# Shaping an antibody against an SCP2 sterol-binding domain

How does an antibody grip a surface where exposed leucines sit beside glutamates? The leucines need nonpolar cover, while a glutamate shielded from water needs new hydrogen bonds or a counter-charge. That is the problem posed by this SCP2 sterol-binding domain-containing protein from Robertmurraya. All structures and binding outcomes here come from computation, not experiment.

Target: MLVELQKTVNEWNNRSHLLPFLKKASTVICIKSEDEVFFIHISKGNVELLLEGNHHIDAQLQGKKDHLLSLLRGEFKLRQAMVSNLVTLQASFRTTLYLETMFFLVKPYKLVDNI

Starting antibody Fv: VH: EVQLQQSGGELAKPGASVKMSCKSSGYTFMKHIIHWAKQAAGAGLEWIGYINPLNGKAAYNAAFKGKATLAADKSSSTAYMAAAALTSEDSAVYYCARSRQGYLDYWGQGTTLTVSS VL: DVLMTQAPLTLPVSLGDQASISCRSSQALQSKNIKDGLEWYLQKPGQSPALLIYKVSNRYSGVPDRFSGSGSGTDFTLKISRVEAEDLGVYYCFQSAYDSRTFGGGTKLEIK

This is the structural model for those sequences.
């Protein structure tokens, strides 16, 4: 899961069109599988992958490792994964919409699904 | 099983430098921060700092800034601590420990450093 | 830096006694780094330190239930309900709530 998380974080940092969207956010996301926990910190236009927890988290995204990997690879949209119970997201409505947008914008070609 | 294997004991002269190693096995090295601690003879534990193997960033106790340098080598799953300008006050056992969510769940066996003329 | 103060420095006990070790921080351990970042370690004679309690009150895997941790804010306690010979050694509290970590000075548990 670490490799795919690092790729996703790198893509968020390297896409210049995301910078205005990132600059306005201060968000900590806990990513949890059955045996692994990671944290993503969005602050001041930067995204950082963290190995250890923050005192405060704004969102917890939880699921089986394979489902989280599929999401990180852009094999389905975050909304689709939540509706299908492949992942669960514990967050405010505003944070949920923010995260749905962040995942969609990083993988637009792979996320286009004619279902 | 998780193991942290530290390098052998060191004998050094005042003013010299030393580099000791902490080789990890039984887990993914990149997933855990490595901490270092000092314990002089008859004394308590003193936190030196940590190295994050994912991004190469280190943090230090202010007392060890300029004394200690922490590094990690991803390809060998090994953390290193170097100490410079050694004095007799640097004589101690040095431990490495693996961090999980802030707590140190596995410790190395320690490396004894003796600084004498 | 957060100062961690342990008491007592030496705790003589008889086997089967209850033991209580205090740890006090100079600042509340409710930072934005690691929530409830207060741990207890035991260093048995001639050994490396070993984790007993993490995040104030959670026993690490394999730690007997005679060990319990409690506390909040600046005041923390480790209790041993019935001391056994294998419990002898030096106990350290450790804060990871702040980026600059700190050990307590240690409490030596010994037999009278």
């Amino acid at each position: 899961m670490l490799v795919e998380l690092q790729k996703t974080v790198n893509e968020w940092n390297n896409r210049s069109h995301l910078l205005p969207f990132l600059k306005k956010a201060s968000t900590v996301i806990c990513i949890k599988s059955e045996d692994e926990v990671f944290f993503i910190h969005i602050s001041k236009g930067n995204v950082e992958l963290l190995l250890e927890g923050n005192h405060h988290i704004d969102a917890q995204l939880q699921g089986k490792k394979d489902h989280l990997l599929s999401l990180l690879r852009g094999e389905f949209k975050l909304r689709q994964a939540m509706v299908s119970n492949l992942v669960t997201l514990q967050a405010s409505f505003r944070t949920t919409l923010y995260l749905e947008t962040m995942f969609f914008l990083v993988k637009p070609y792979k996320l286009v699904d004619n279902i | 099983e998780v193991q942290l294997q530290q390098s052998g004991g060191e004998l050094a002269k005042p003013g010299a430098s030393v580099k000791m190693s902490c080789k990890s096995s039984g887990y993914t090295f990149m997933k855990h921060i490595i901490h270092w601690a000092k314990q002089a003879a008859g004394a308590g534990l003193e936190w030196i700092g940590y190295i994050n193997p994912l991004n190469g960033k280190a943090a230090y106790n202010a007392a060890f800034k300029g004394k200690a340098t922490l590094a990690a080598d991803k390809s060998s799953s090994t953390a290193y601590m170097a100490a410079a300008a050694l004095t007799s006050e640097d004589s101690a056992v040095y431990y490495c420990a693996r961090s999980r969510q802030g707590y140190l769940d596995y410790w190395g066996q320690g490396t004894t450093l003796t600084v004498s003329s | 830096d957060v100062l961690m103060t342990q008491a007592p420095l030496t705790l003589p006990v008889s086997l089967g006694d209850q033991a209580s070790i205090s740890c006090r921080s100079s600042q509340a351990l409710q930072s934005k780094n690691i929530k409830d970042g207060l741990e207890w370690y035991l260093q048995k004679p001639g050994q490396s330190p070993a984790l007993l309690i993490y995040k104030v009150s959670n026993r690490y895997s394999g730690v007997p239930d005679r060990f319990s941790g409690s506390g909040s804010g600046t005041d923390f306690t480790l209790k041993i309900s019935r001391v056994e010979a294998e419990d002898l050694g030096v106990y350290y509290c450790f804060q990871s709530a702040y980026d600059s970590r700190t050990f307590g000075g240690g409490t030596k548990l010994e037999i009278k």

Numbering is sequential along each chain. Antibody residues carry VH or VL, and unprefixed residues are the target's. Each variant is built on, and compared with, the baseline: the best design so far.

## VH H32W and VH G102K

What do a tryptophan in CDR-H1 and a lysine in CDR-H3 do? Predicted affinity falls sharply. VH H32 only grazed L51, while the VH G102 backbone hydrogen-bonded to E52. The variant has no reliable pose, so crowding is only a guess.

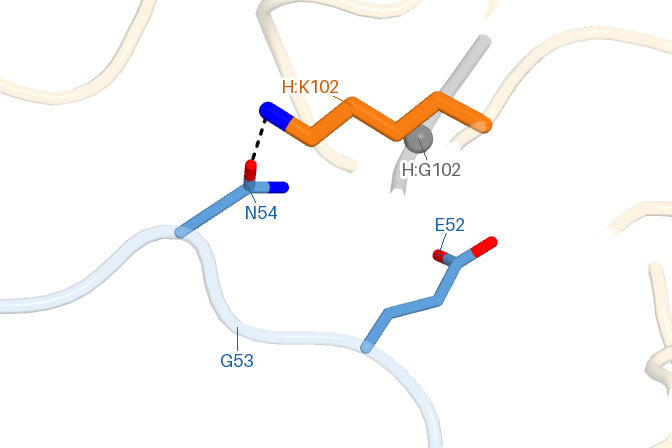
VH G102K near E52, G53 and N54, with old side chains gray, new ones orange and target residues blue. Throughout, dashed lines are the polar contacts of just the one model drawn; only those that persist from model to model count as bonds in the text.

## VL N33L and VL I34G

And a leucine followed by a glycine in CDR-L1? This variant is expected to be a stronger binder and becomes the baseline. Both old residues merely skimmed the loop around G53 and H55. VL L33 now packs against I57, a natural nonpolar pairing, while VL G34 makes no lasting contact. In CDR-L3, VL A97 gains a backbone hydrogen bond with H55 and VL Y98 packs against that histidine, so the loops may have resettled.

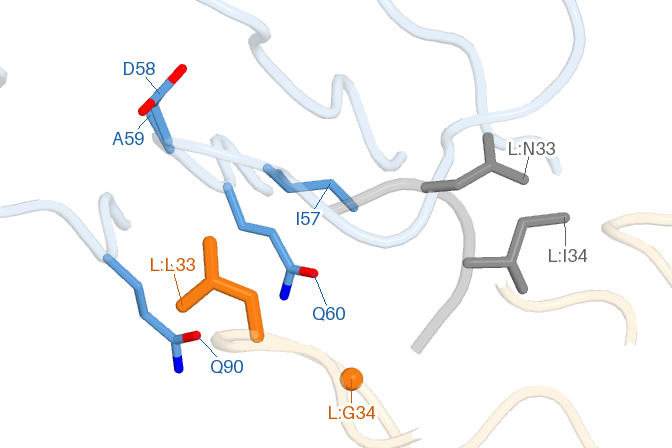
VL N33L and VL I34G by target residues I57 to Q60 and Q90, the old binder overlaid on the new pose.

## VH I33V, VH N52S and VH G102V

How does one substitution in each VH loop fare? The modelled interface deteriorates. VH V33 still covers L51 and E52, and VH S52 brushes L51 as the asparagine did. VH V102 rests on G53, but both it and VH Q101 lose their backbone hydrogen bonds to E52. A new bond from VH H35 to E52 apparently fails to compensate.

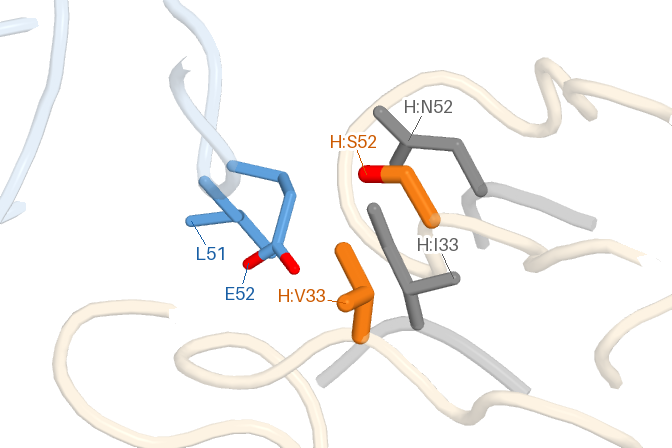
VH I33V and VH N52S beside L51 and E52.

## VH P53W and VH G102R

What about tryptophan in CDR-H2 with arginine in CDR-H3? The result is expected to be a much weaker binder. VH P53 lay at the edge of L51, and VH G102 bonded to E52. Arginine could in principle pair with that glutamate, but no trustworthy pose emerges.

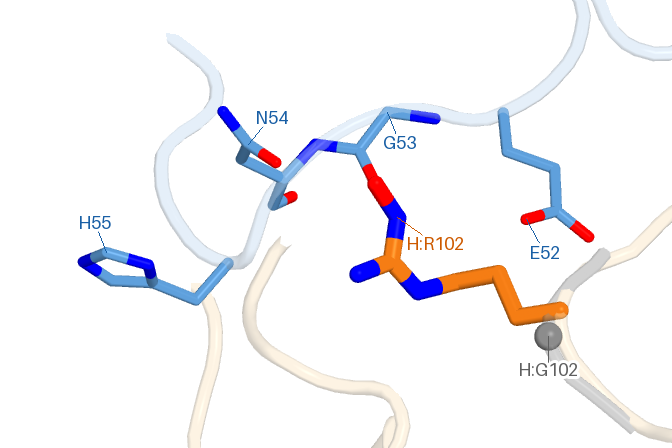
VH G102R near the target loop from E52 to H55.

## VH N52W, VH P53W and VL Q30H

Do adjacent tryptophans in CDR-H2, plus a CDR-L1 histidine, change things? Predicted affinity drops steeply. The original VH pair lightly touched L51, and VL Q30 lightly touched H55. The complex can no longer be modelled convincingly; perhaps a light touch does not mean room for large rings.

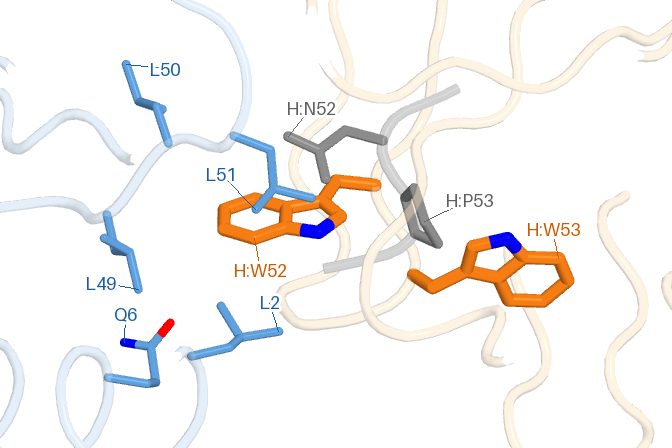
VH N52W and VH P53W near L2, Q6 and L49 to L51.

## VH K31I, VH L54Y and VL A97N

What follows from changing CDR-H1, CDR-H2 and CDR-L3 together? The modelled interface deteriorates badly, leaving the pose uncertain. VH K31 packed on L2 and formed a salt bridge with E36, which isoleucine cannot do. VH L54 nestled among L2, L49 and L51, where tyrosine may fit poorly. VL A97 bonded to H55 through its backbone.

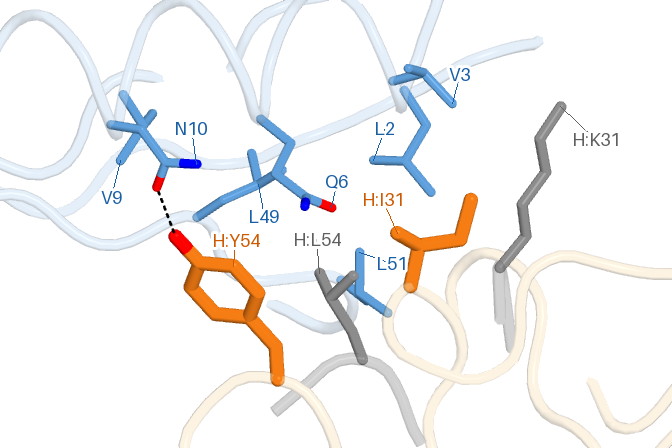
VH L54Y and VH K31I with target residues including L2, L49 and L51.

## VH N52S, VH R100K and VL S31T

Do three conservative swaps in CDR-H2, CDR-H3 and CDR-L1 matter? Predicted affinity rises, and all three join the baseline. VH S52 and VH K100 stay as peripheral to L51 and E52 as their predecessors. VL T31 keeps serine's packing on H55 and adds a hydrogen bond to its backbone. Threonine's methyl may help orient the hydroxyl, though its contribution is not isolated.

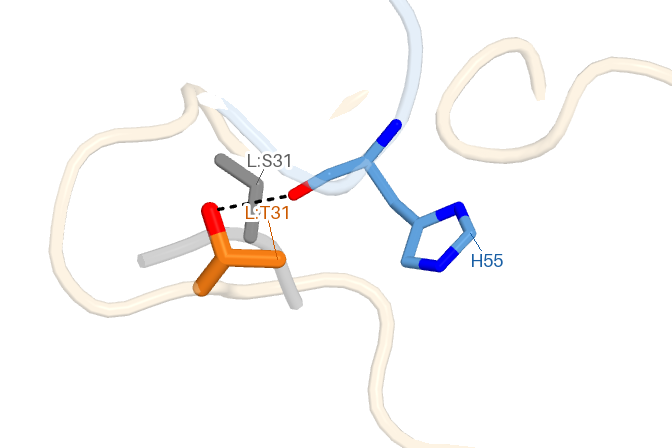
VL S31T beside H55.

## VH I33R and VL Q30E

What happens with new charges in CDR-H1 and CDR-L1? A far weaker binder is expected, with no dependable pose. VL Q30 had no persistent contact, but VH I33 covered L51 and E52. Despite the nearby acid, that spot may suit a compact nonpolar group better than arginine.

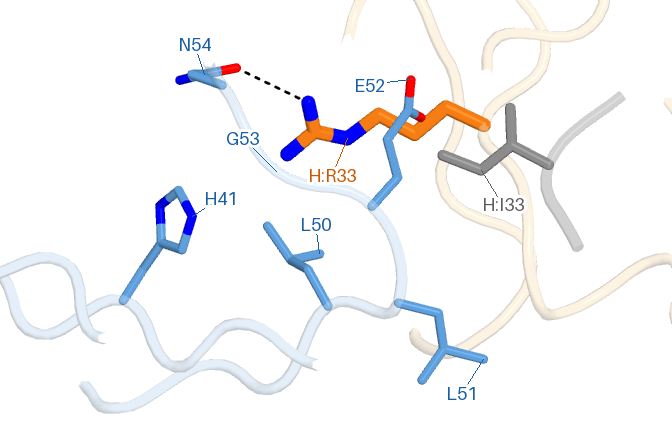
VH I33R near H41 and the target stretch from L50 to N54.

## VH L54N and VH S99F

Suppose CDR-H2 gains a polar group and CDR-H3 a nonpolar one? Predicted affinity plunges, and the binding geometry is unresolved. Asparagine is a poor substitute for VH L54 among three target leucines, and phenylalanine lacks the hydroxyl VH S99 offers E52. Either mismatch could be responsible.

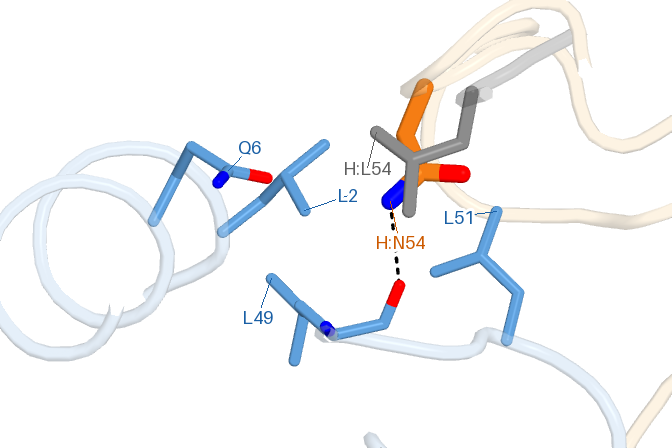
VH L54N near L2, Q6, L49 and L51.

## VH M30W and VH I33V

How does CDR-H1 take one larger and one smaller side chain? The modelled interface deteriorates greatly. VH W30 packs on L2 and V3, whereas methionine only skirted L2 and L51, and VH V33 keeps isoleucine's partners. Yet the VH K31 salt bridge to E36 disappears, as do the CDR-H3 backbone bonds to E52. The added packing seems not to repay these losses.

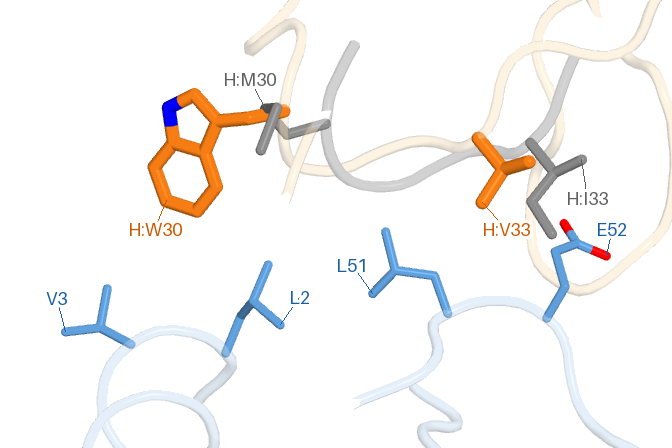
VH I33V and VH M30W with L2, V3, L51 and E52.

## VH K31I and VL Y98N

What if the CDR-H1 isoleucine comes with an asparagine in CDR-L3? This design is expected to bind far more weakly. It gives up the charge that paired with E36 and the ring that lay against H55. Without a credible pose, the two effects cannot be separated.

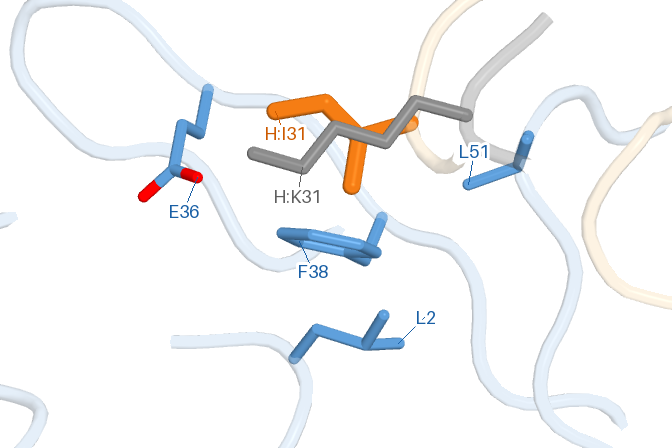
VH K31I near L2, E36, F38 and L51.

## VH I33Y, VH Q101E and VL L33E

How about a CDR-H1 tyrosine with glutamates in CDR-H3 and CDR-L1? Predicted affinity falls a long way. VH Y33 keeps its packing and adds a hydrogen bond to the L51 backbone. But VH E101 loses glutamine's packing on V37 and its bonds to L51 and E52, plausibly repelled by the latter. VL E33 forfeits leucine's packing on I57, D58 and Q90, and VL T31 loses its bond to H55.

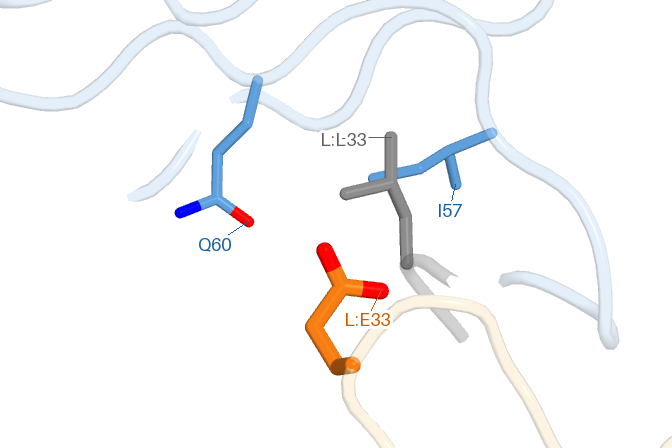
VL L33E near I57 and Q60, the old binder overlaid on the new pose.

## VH G102K, VL L33S and VL D99Q

Where does the CDR-H3 lysine lead alongside polar substitutions in CDR-L1 and CDR-L3? To a weaker predicted binder. VH K102 leans on E52 without a salt bridge, and the hydrogen bonds to E52 from VH positions 99, 101 and 102 vanish. VL S33 leaves the I57 patch, VL T31 loses its H55 bond, and VL position 99 remains uninvolved.

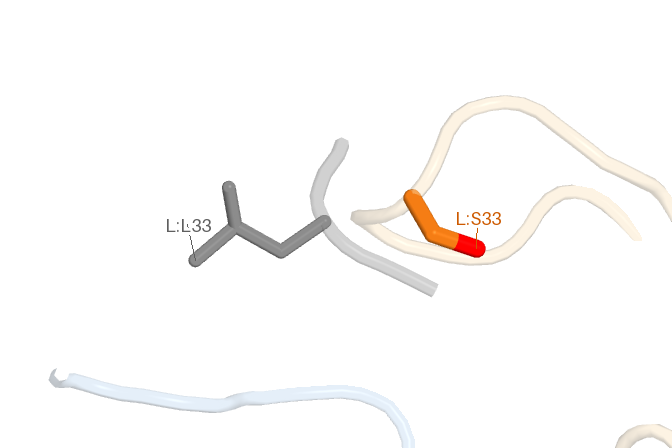
VL L33S, the old binder overlaid on the new pose, with no target residue close enough to draw.

## VH I34M, VL K35R and VL R101N

What if CDR-L1 gains an arginine, CDR-L3 loses one and CDR-H1 takes a methionine? The modelled interface improves, and all three are kept. VL K35 sat near the like-charged target K32. VL R35 instead forms a salt bridge with E52 and hydrogen-bonds to the G53 and N54 backbones. It appears to take over from VL R101, whose salt bridge to E52 is gone. VH position 34 stays out of contact, while VH P53 now packs on L51.

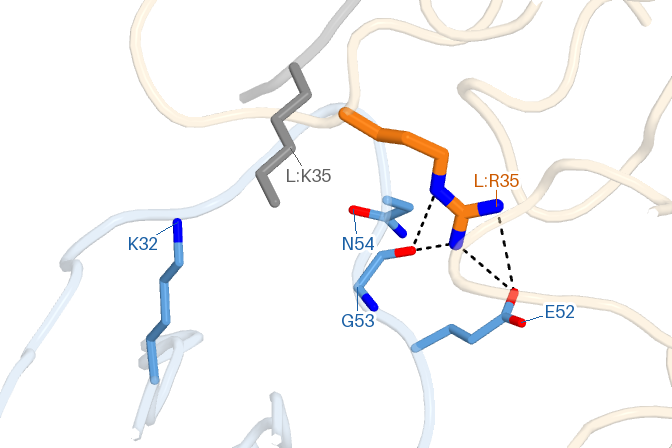
VL K35R with target residues K32, E52, G53 and N54.

## What this target wants

That last variant is the best overall, with a confidently modelled interface and far higher predicted affinity than the start.

Final design: VH: EVQLQQSGGELAKPGASVKMSCKSSGYTFMKHIMHWAKQAAGAGLEWIGYISPLNGKAAYNAAFKGKATLAADKSSSTAYMAAAALTSEDSAVYYCARSKQGYLDYWGQGTTLTVSS VL: DVLMTQAPLTLPVSLGDQASISCRSSQALQTKLGRDGLEWYLQKPGQSPALLIYKVSNRYSGVPDRFSGSGSGTDFTLKISRVEAEDLGVYYCFQSAYDSNTFGGGTKLEIK

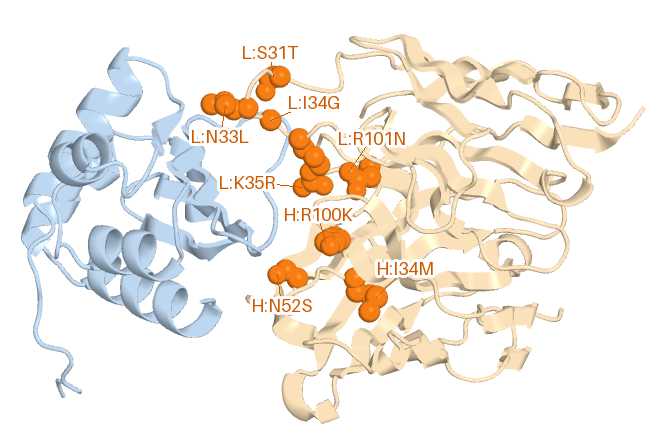
The final complex, target pale blue and binder pale orange, with substituted side chains as orange spheres.

Substitutions always came in groups, so single-position lessons are inferences. The predictions favor surrounding E52 with a hydroxyl at VH 99, glutamine and glycine backbones at VH 101 and 102, and arginine at VL 35. They favor aliphatic cover: VH I33 on L51, VH L54 among L2, L49 and L51, and VL L33 on I57. VH K31 and VH K57 supply counter-charges for E36 and E48, while VL T31, VL A97 and VL Y98 hold H55.

The predictions disfavor tryptophans in CDR-H1 and CDR-H2, replacing VH G102, polar or charged groups in place of the aliphatic anchors, and extra packing that costs E52 its hydrogen bonds.